# Mutating an antibody Fv against a bacterial pyridoxamine 5'-phosphate oxidase N-terminal domain-containing protein

A tryptophan sits in a surface loop of this bacterial pyridoxamine 5'-phosphate oxidase N-terminal domain-containing protein, offering a broad aromatic side chain among acidic neighbours. Our binder, an antibody Fv, is modelled against this site. All structures and changes in binding described here are computational predictions, unconfirmed by measurement.

Target sequence: MEEFKTAMGHLQEKFGNKDNLIGISTIALEPSTDGQPQPDARFVDAYYEDGAFYTVTYATTKKIQQITANPHVALCYVVDSFTATGRGENLGWVKAEKNLELAAKLREIFAEWYQDANNDEDPNTCILKVTLEQGLWNFPHEGRSTAIDFMAKTVVHKG

Starting design: VH: QVQLQQSGAELMKPGASVKISCKATGYTSDDSSIEWVKQRPGHGLEWIGEIIPFLGLTNYNEKFKGKATFTADTSSNTAYMQLSSLTSEDSAVYYCARLLRHYYIRKIYWGQGTSVTVSS VL: DIKMTQSPSSMYASLGERVTITCKASQDISNYLSWFQQKPGKSPKTLIYRTDRLMDGVPSRFSGSGSGQDYSLTISSLEYEDMGIYYCLQLYSSRLTFGSGTKLEIK

Here is the predicted structure of the unmutated complex.
Amino acid sequence: MEEFKTAMGHLQEKFGNKDNLIGISTIALEPSTDGQPQPDARFVDAYYEDGAFYTVTYATTKKIQQITANPHVALCYVVDSFTATGRGENLGWVKAEKNLELAAKLREIFAEWYQDANNDEDPNTCILKVTLEQGLWNFPHEGRSTAIDFMAKTVVHKG
Amino acid sequence: QVQLQQSGAELMKPGASVKISCKATGYTSDDSSIEWVKQRPGHGLEWIGEIIPFLGLTNYNEKFKGKATFTADTSSNTAYMQLSSLTSEDSAVYYCARLLRHYYIRKIYWGQGTSVTVSS
Amino acid sequence: DIKMTQSPSSMYASLGERVTITCKASQDISNYLSWFQQKPGKSPKTLIYRTDRLMDGVPSRFSGSGSGQDYSLTISSLEYEDMGIYYCLQLYSSRLTFGSGTKLEIK
């Protein structure tokens, strides 16, 4: 749909070709003390492309263990009120054959800190992909919002 | 490669205001700040304050509150410092610097400086 | 404020000599210490970040060391282009503070 392509273009303009600091919430492995499911959250540096965010992380971290058990995630970008739900996937080692082109891009995008934080020769150095499913871009100063369904490829404007 | 380009030298009269620009180019992380620093002979380097454009936050050295005001235009990757009520004490070279704060990493990249001269 | 005490304030050294400049913080700054060089009429140029990491393009004759409150910058073999003023800068606190500088001149 023409409106969906326009929305995707705006997301690419906003988040593309840069290091984005985003909050990612996952489902904790253990429930809360009252037995209810509990979220967990952290900030990550992420690269945006075509309805997904990518980050380089370590396979044994809590976030990867949690996503492996339950891939449902939420994500937020603080300043411009973009929030989304999505599905996380560990794409595996940065040097795996299928990841070579993407990992090269991530090294470029994160070049200011990548080599200080990562050892590419460690097979636990991995790419986390978050594929967006539902998004909300809120523009409070304009009294409007845009809801995006990435799966159905539809857009709803309000305000 | 990160580069910071500051606006040119300013010759000002006492009591006026001046606005210095600082444009950053290259890859820029959301978790960086623009720091402002004053340098005069015999006074060393003085931190004026910072703006964190990603969060819309400013922090001022108390000595410069009321003297300096920071703004930023994130669409152009440009930060601004306005100095008000200029006196001869404000004659100095002013630097902007980009401070990358990423986990345990602190990298700082300097602008070329802007000379402000306040004539009596 | 975290006070940065830099020494010496100036020094003369010969080409090829090993030069060491020190910087002491008034509290533990957890290795958030940077060194930069400034030549007359020029902008500052960062040499070292995180105590001992070289910025891109900085010659390997420069090195940094230290921990806690005590830090140093070493030039292993002095060259003419190394003349200038060297400053330490702590980046631990949001309120940046600087050493007073060390003027390095070649005999």

Numbering runs sequentially along each chain. Binder residues carry the label VH or VL, and all others belong to the target.

The tryptophan is Trp113, flanked by Glu112 and Asp116, and CDR-H3 lies against all three with support from VL. CDR-H1 and CDR-H2 cover an adjoining patch that includes Lys18, Asp19, Leu21, Asp45 and Tyr77. Each mutant is made from, and compared with, the current lead, which at first is the starting design.

## VH Phe54Val + VH Ile105Val

This mutant comes out ahead in the prediction and becomes the current lead. VH Phe54, in CDR-H2, rests on Leu21, Tyr77 and Val79, while valine reaches only Val79. In CDR-H3, VH Val105 keeps isoleucine's packing on Trp113 and Asp116.

Elsewhere, VH Asp30 gains a backbone-to-backbone hydrogen bond with Asp19, and VH Tyr104 loses its bond to the Asp116 backbone. Smaller side chains may let CDR-H1 settle closer, though neither mutation can be credited separately.

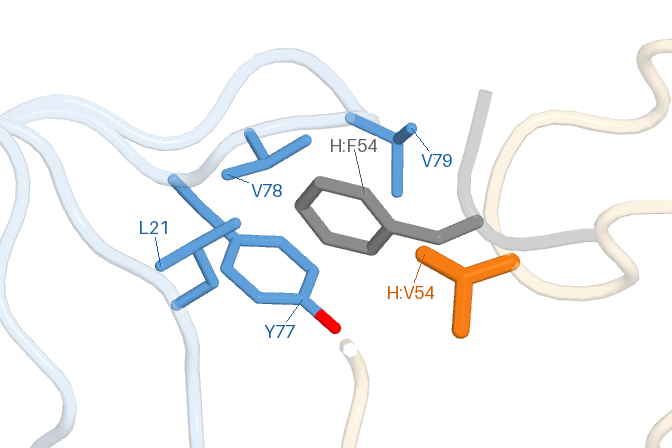
VH Phe54Val beside Leu21, Tyr77 and Val79, with the old side chain gray, the new one orange and target residues blue. Only one of the repeated predictions is pictured each time, with dashes for its possible hydrogen bonds; the text counts only contacts that most of the models share.

## VH Tyr27Phe + VH Leu100Ser + VH His102Asn + VL Arg53Met

By the model, this mutant is far less likely to bind. In the current lead, VH Tyr27 grazes Glu112 and VH Leu100 packs against it. VH His102 hydrogen-bonds to Asp45 while lying on Trp113, and VL Arg53 forms a salt bridge with Asp116. The mutant has no reliable pose to inspect, but losing nonpolar bulk, a ring and a positive charge together plausibly removes too much support.

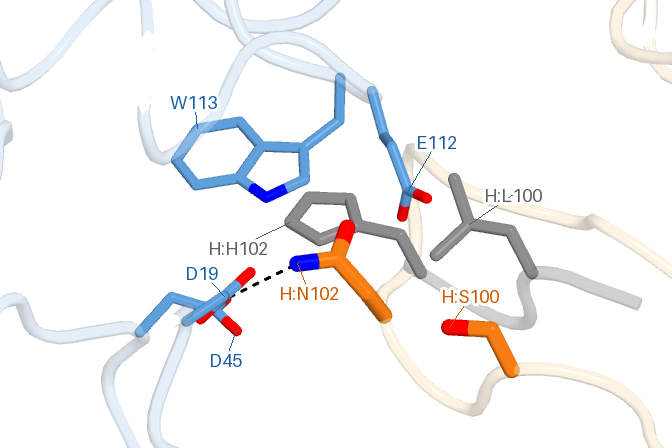
VH His102Asn and VH Leu100Ser with Asp19, Asp45, Glu112 and Trp113.

## VH Tyr27Asn + VH His102Val + VH Val105Tyr + VL Tyr49Asn

The prediction puts this combination far behind, and its placement on the target is uncertain. Valine cannot reproduce the hydrogen bond from VH His102 to Asp45. Asparagine may be too short to replace the framework residue VL Tyr49, which packs and hydrogen-bonds on Asp116, and tyrosine at VH 105 may crowd Trp113. Any of these could be responsible.

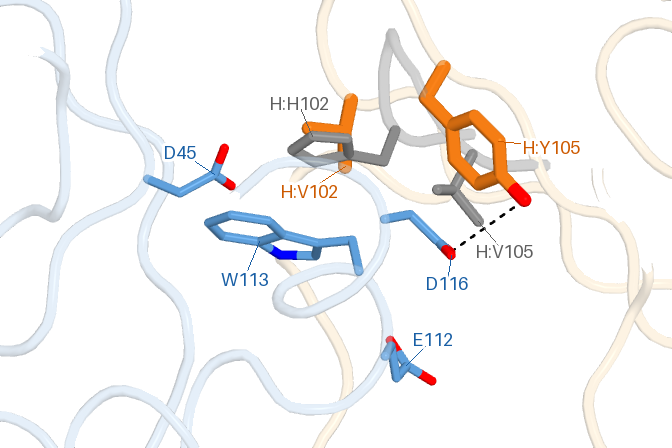
VH Val105Tyr and VH His102Val with Asp45, Glu112, Trp113 and Asp116.

## VH Leu100Phe + VL Arg53Gln

This pair is much less likely to bind, by the model, and yields no dependable pose. Phenylalanine enlarges the side chain resting on Glu112, while neutral glutamine cannot keep the salt bridge from VL Arg53 to Asp116. Crowding and lost charge pairing are both possible causes.

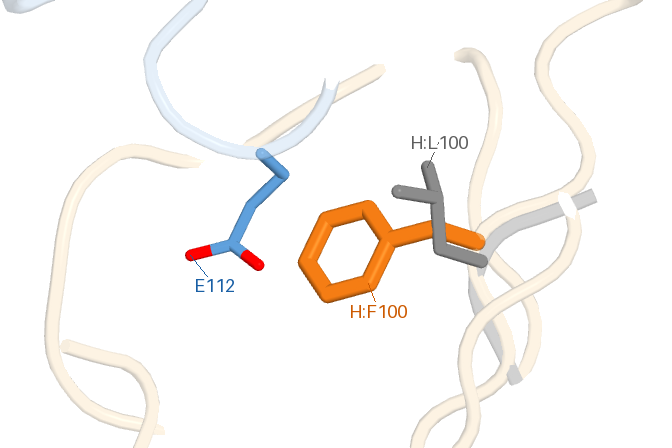
VH Leu100Phe next to Glu112.

## VH Tyr27Glu

Here the mutant comes out behind in the prediction. Tyrosine only brushes Glu112, whereas glutamate brings a negative charge close to Glu108, on a target helix. Its neighbour VH Thr28 loses both its packing on Lys18 and its backbone hydrogen bond with Asp19. Repulsion probably disturbs this stretch of CDR-H1, so even a position with little contact can be sensitive to charge.

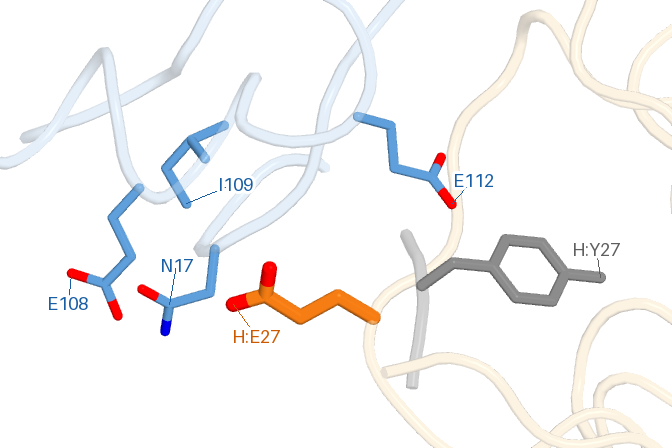
VH Tyr27Glu with Asn17, Glu108, Ile109 and Glu112.

## VH Ser29Asn + VH Asp30Lys + VH Arg98Ser + VH Leu100Trp

These mutations leave the design far behind in the prediction, without a trustworthy pose. In the current lead, VH Asp30 forms a salt bridge with Lys18 and hydrogen-bonds to Tyr77 and the Leu21 backbone. Lysine reverses that charge, and serine at VH 98 gives up a salt bridge to Glu112. Both look costly, although the larger side chains at VH 29, by Asp19, and VH 100, by Glu112, may also contribute.

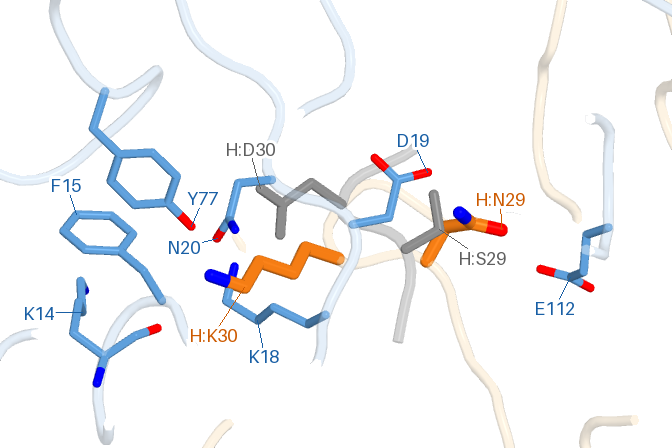
VH Asp30Lys and VH Ser29Asn, laid onto the current lead's pose, with Lys18, Asp19, Asn20 and Tyr77.

## VH Tyr27Phe + VH Tyr104Arg

The model makes this mutant less likely to bind. VH Phe27 skims Glu112 much as tyrosine does. VH Tyr104 packs on Asp116 and Ala117, whereas arginine keeps only Ala117 and hydrogen-bonds to its backbone, forming no salt bridge.

VH Thr28 and VH Val54 gain contacts, but the hydrogen bonds from VH His102 to Asp45 and VH Tyr109 to Glu112 disappear. The losses may outweigh the gains.

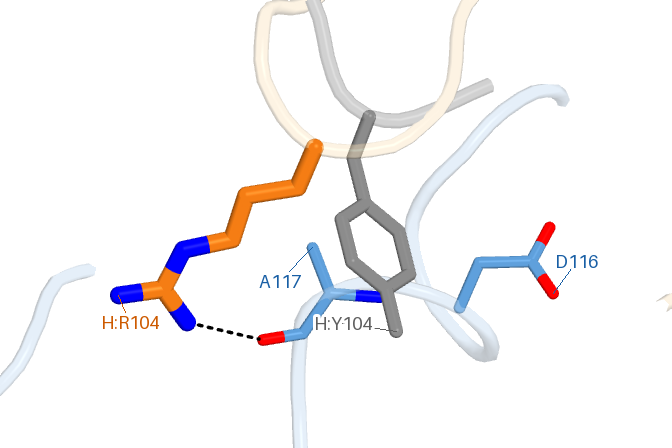
VH Tyr104Arg beside Asp116 and Ala117.

## VH Thr28Asn

Asparagine comes out ahead in the prediction and joins the current lead. It keeps threonine's packing on Lys18 and backbone pairing with Asp19, and adds a hydrogen bond to the Asn17 backbone. VL Arg53 also gains packing on Asp116. The amide reaches further than threonine's hydroxyl, which probably helps it engage the edge of this target loop.

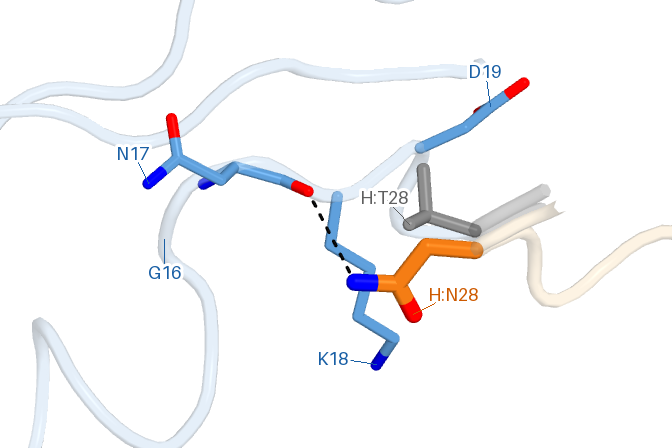
VH Thr28Asn with Gly16, Asn17, Lys18 and Asp19.

## VH Asp31Arg

With this charge reversal the design is more likely to bind, by the model, and the mutation is carried forward. VH Asp31 sits close to Asp19 and Asp45, which share its negative charge. Arginine instead packs on Asp45 and forms a salt bridge with it. Turning repulsion into attraction is the likely explanation, and it apparently outweighs the loss of VL Arg53's packing on Asp116.

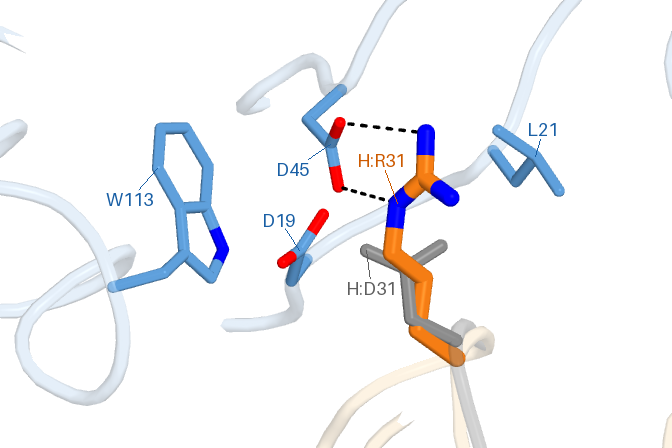
VH Asp31Arg with Asp19, Leu21, Asp45 and Trp113.

## VH Ser29Arg + VH Asp30Arg + VH Leu55Tyr + VL Tyr49Leu

This mutant falls far behind in the prediction, and the binder shifts on the target. VH Arg29 forms a salt bridge with Glu108 but approaches the like-charged Lys105. VH Arg30 pairs with Asp19 and Asp45, abandoning aspartate's network with Lys18, Leu21 and Tyr77. VH 55 moves from Val78 to Val79, VL Leu49 has no lasting contact with Asp116, and VH Asn28 loses its hold on Asn17, Lys18 and Asp19.

New salt bridges, it seems, do not make up for dismantling a well-fitted network.

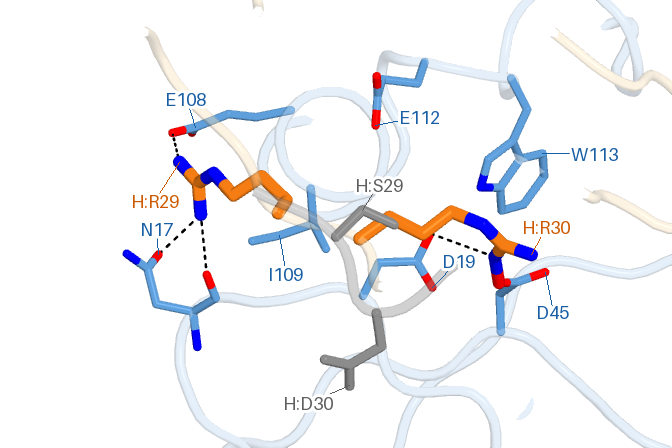
VH Asp30Arg and VH Ser29Arg, with the old binder laid onto the new pose, near Asn17, Asp19, Asp45 and Glu108.

## VH Tyr109His

The prediction is essentially unchanged, so the current lead stays. Tyrosine hydrogen-bonds to Glu112, and the shorter histidine makes no consistent target contact. That bond appears dispensable, perhaps because VH Arg98 already pairs with the same glutamate.

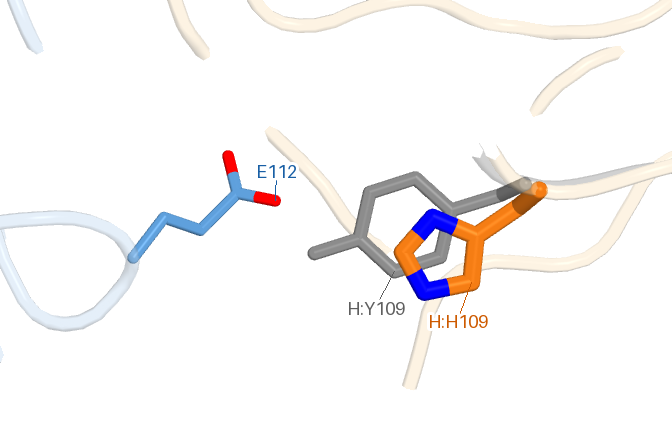
VH Tyr109His near Glu112.

## VH Leu100Phe + VL Thr51Ala

By the model, this pair is more likely to bind, and both mutations enter the current lead. Leucine packs only on Glu112, while phenylalanine also reaches Trp113. VH Tyr27 now rests on Ala111 and Glu112, though VH Asn28 loses its bond to Asn17. VL 51 has no steady target contact either way.

Aromatic packing is a plausible source of the gain, but it is not isolated. The earlier setback with VH Phe100 may therefore reflect its partner, VL Arg53Gln, although the lead has also changed since then.

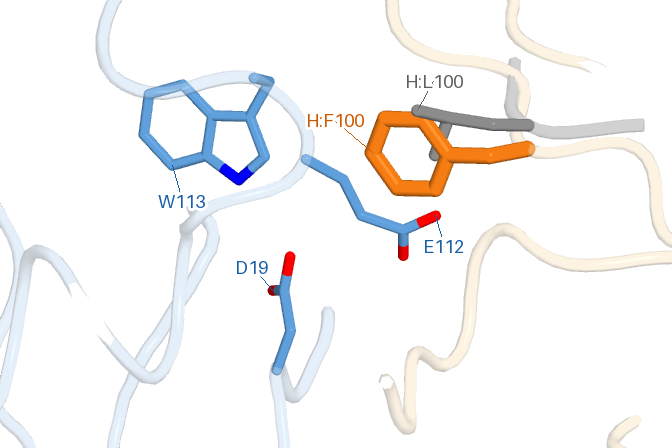
VH Leu100Phe with Asp19, Glu112 and Trp113.

## VH Ser32Ala

This mutant comes out about level in the prediction and is not kept. Neither side chain at this CDR-H1 position holds a contact with the target. Elsewhere, VH Leu55 and VH Tyr104 gain packing on Val78 and Asp116, respectively, and VH Tyr109 loses its bond to Glu112, with no evident net effect.

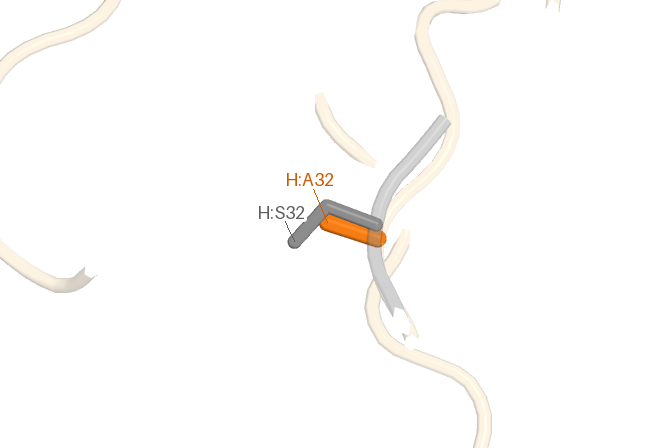
VH Ser32Ala, with no target residue close enough to be drawn.

## VH Leu55Ile + VH Tyr104Val

The design is about as likely to bind as before, by the model, and the current lead stands. VH Leu55 grazes Val78 and Val79, and isoleucine grazes just Val78. VH Val104 packs on Asp116 and Ala117, where tyrosine in the current lead rests only on Ala117. These exchanges seem too modest to matter.

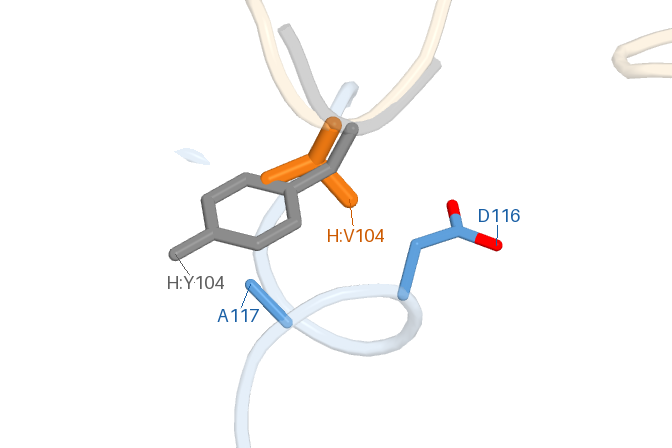
VH Tyr104Val, from the double mutant, beside Asp116 and Ala117.

## VH Tyr104Val

Alone, this mutation also leaves the prediction about level and is not adopted. Valine again adds Asp116 to the packing on Ala117. A small nonpolar side chain apparently serves as well as the aromatic ring against this helix.

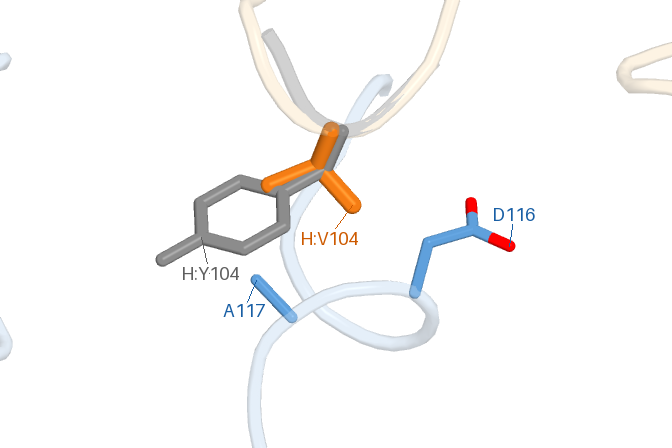
VH Tyr104Val alone, beside Asp116 and Ala117.

## VH Tyr27His + VH Asn28Glu + VH His102Phe + VL Tyr49Lys

This set comes out far behind in the prediction. VH His27 hydrogen-bonds to Glu112, and VL Lys49 replaces tyrosine's hydrogen bond to Asp116 with a salt bridge. However, VH Glu28 loses asparagine's contacts with Lys18 and Asp19. VH Phe102 packs on Asp19, Glu112 and Trp113 but cannot hydrogen-bond to Asp45.

VH Lys107 gains a salt bridge to Glu112 as VH Arg98 loses its own, and VH Phe100 leaves Trp113. The damage is probably spread over both CDR-H1 and CDR-H3.

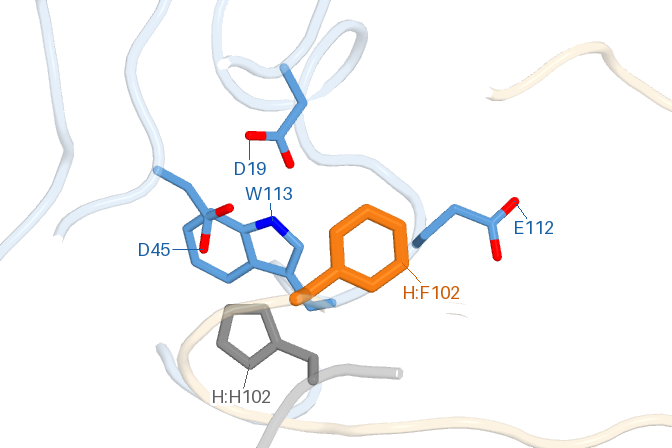
VH His102Phe with Asp19, Asp45, Glu112 and Trp113.

## VH Leu57Glu + VH Tyr103Pro + VH Tyr104Val + VL Tyr32Trp

The model rates this mutant more likely to bind, and it becomes the current lead. Only VH Val104 touches the target consistently, again packing on Asp116 and Ala117. Since that mutation is neutral alone, the gain presumably involves the others. Proline might stiffen CDR-H3, but the contacts do not explain the result.

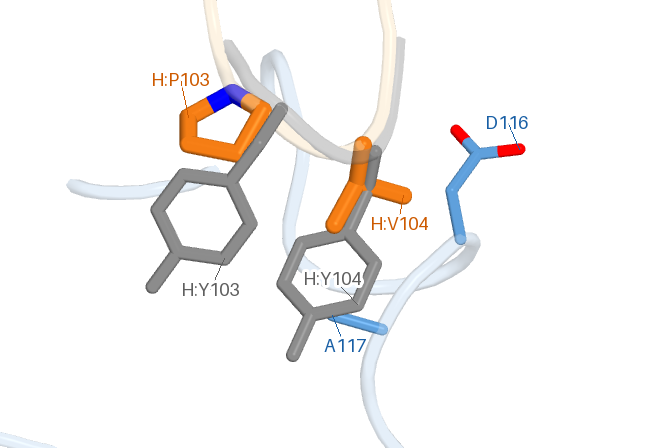
VH Tyr104Val and VH Tyr103Pro with Asp116 and Ala117.

## The final design

That last mutant is the best overall, far ahead of the starting design in the prediction and with a confidently modelled interface. It carries VH Thr28Asn + Asp31Arg + Phe54Val + Leu57Glu + Leu100Phe + Tyr103Pro + Tyr104Val + Ile105Val, and VL Tyr32Trp + Thr51Ala.

Final design: VH: QVQLQQSGAELMKPGASVKISCKATGYNSDRSSIEWVKQRPGHGLEWIGEIIPVLGETNYNEKFKGKATFTADTSSNTAYMQLSSLTSEDSAVYYCARLFRHPVVRKIYWGQGTSVTVSS VL: DIKMTQSPSSMYASLGERVTITCKASQDISNWLSWFQQKPGKSPKTLIYRADRLMDGVPSRFSGSGSGQDYSLTISSLEYEDMGIYYCLQLYSSRLTFGSGTKLEIK

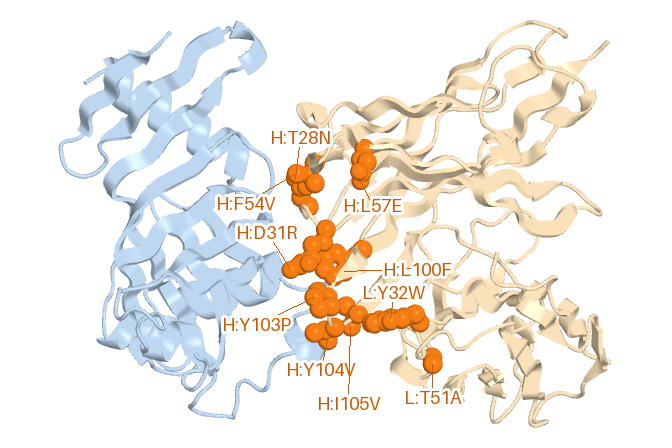
The final complex, with the target pale blue, the binder pale orange and side chains that differ from the start as orange spheres.

## What this target wants from a binder

In CDR-H1, the predictions favor backbone pairing with Asp19, asparagine at VH 28 and arginine at VH 31 facing Asp45. Each of these two residues improves the prediction as a single mutation. VH Asp30 stays acidic, matching Lys18 and hydrogen-bonding to Tyr77 and the Leu21 backbone.

Around Trp113, they favor an aromatic VH Phe100, a compact VH Val105 and VH His102, whose polar ring also bonds to Asp45. Glu112 is met by VH Arg98, and Asp116 by VH Lys107, VL Arg53 and VL Tyr49. Every mutant replacing VH Asp30, VH Arg98, VH His102, VL Tyr49 or VL Arg53 falls far behind, though always with other mutations present, so their individual importance is inferred. VH 32, 55, 104 and 109 tolerate some change.

The predictions argue against acidic side chains near Glu108, Asp19 or Asp45, and against trading established hydrogen bonds for extra positive charge. On this largely acidic site, they favor matching each charge to its immediate neighbour while keeping the packing on Trp113.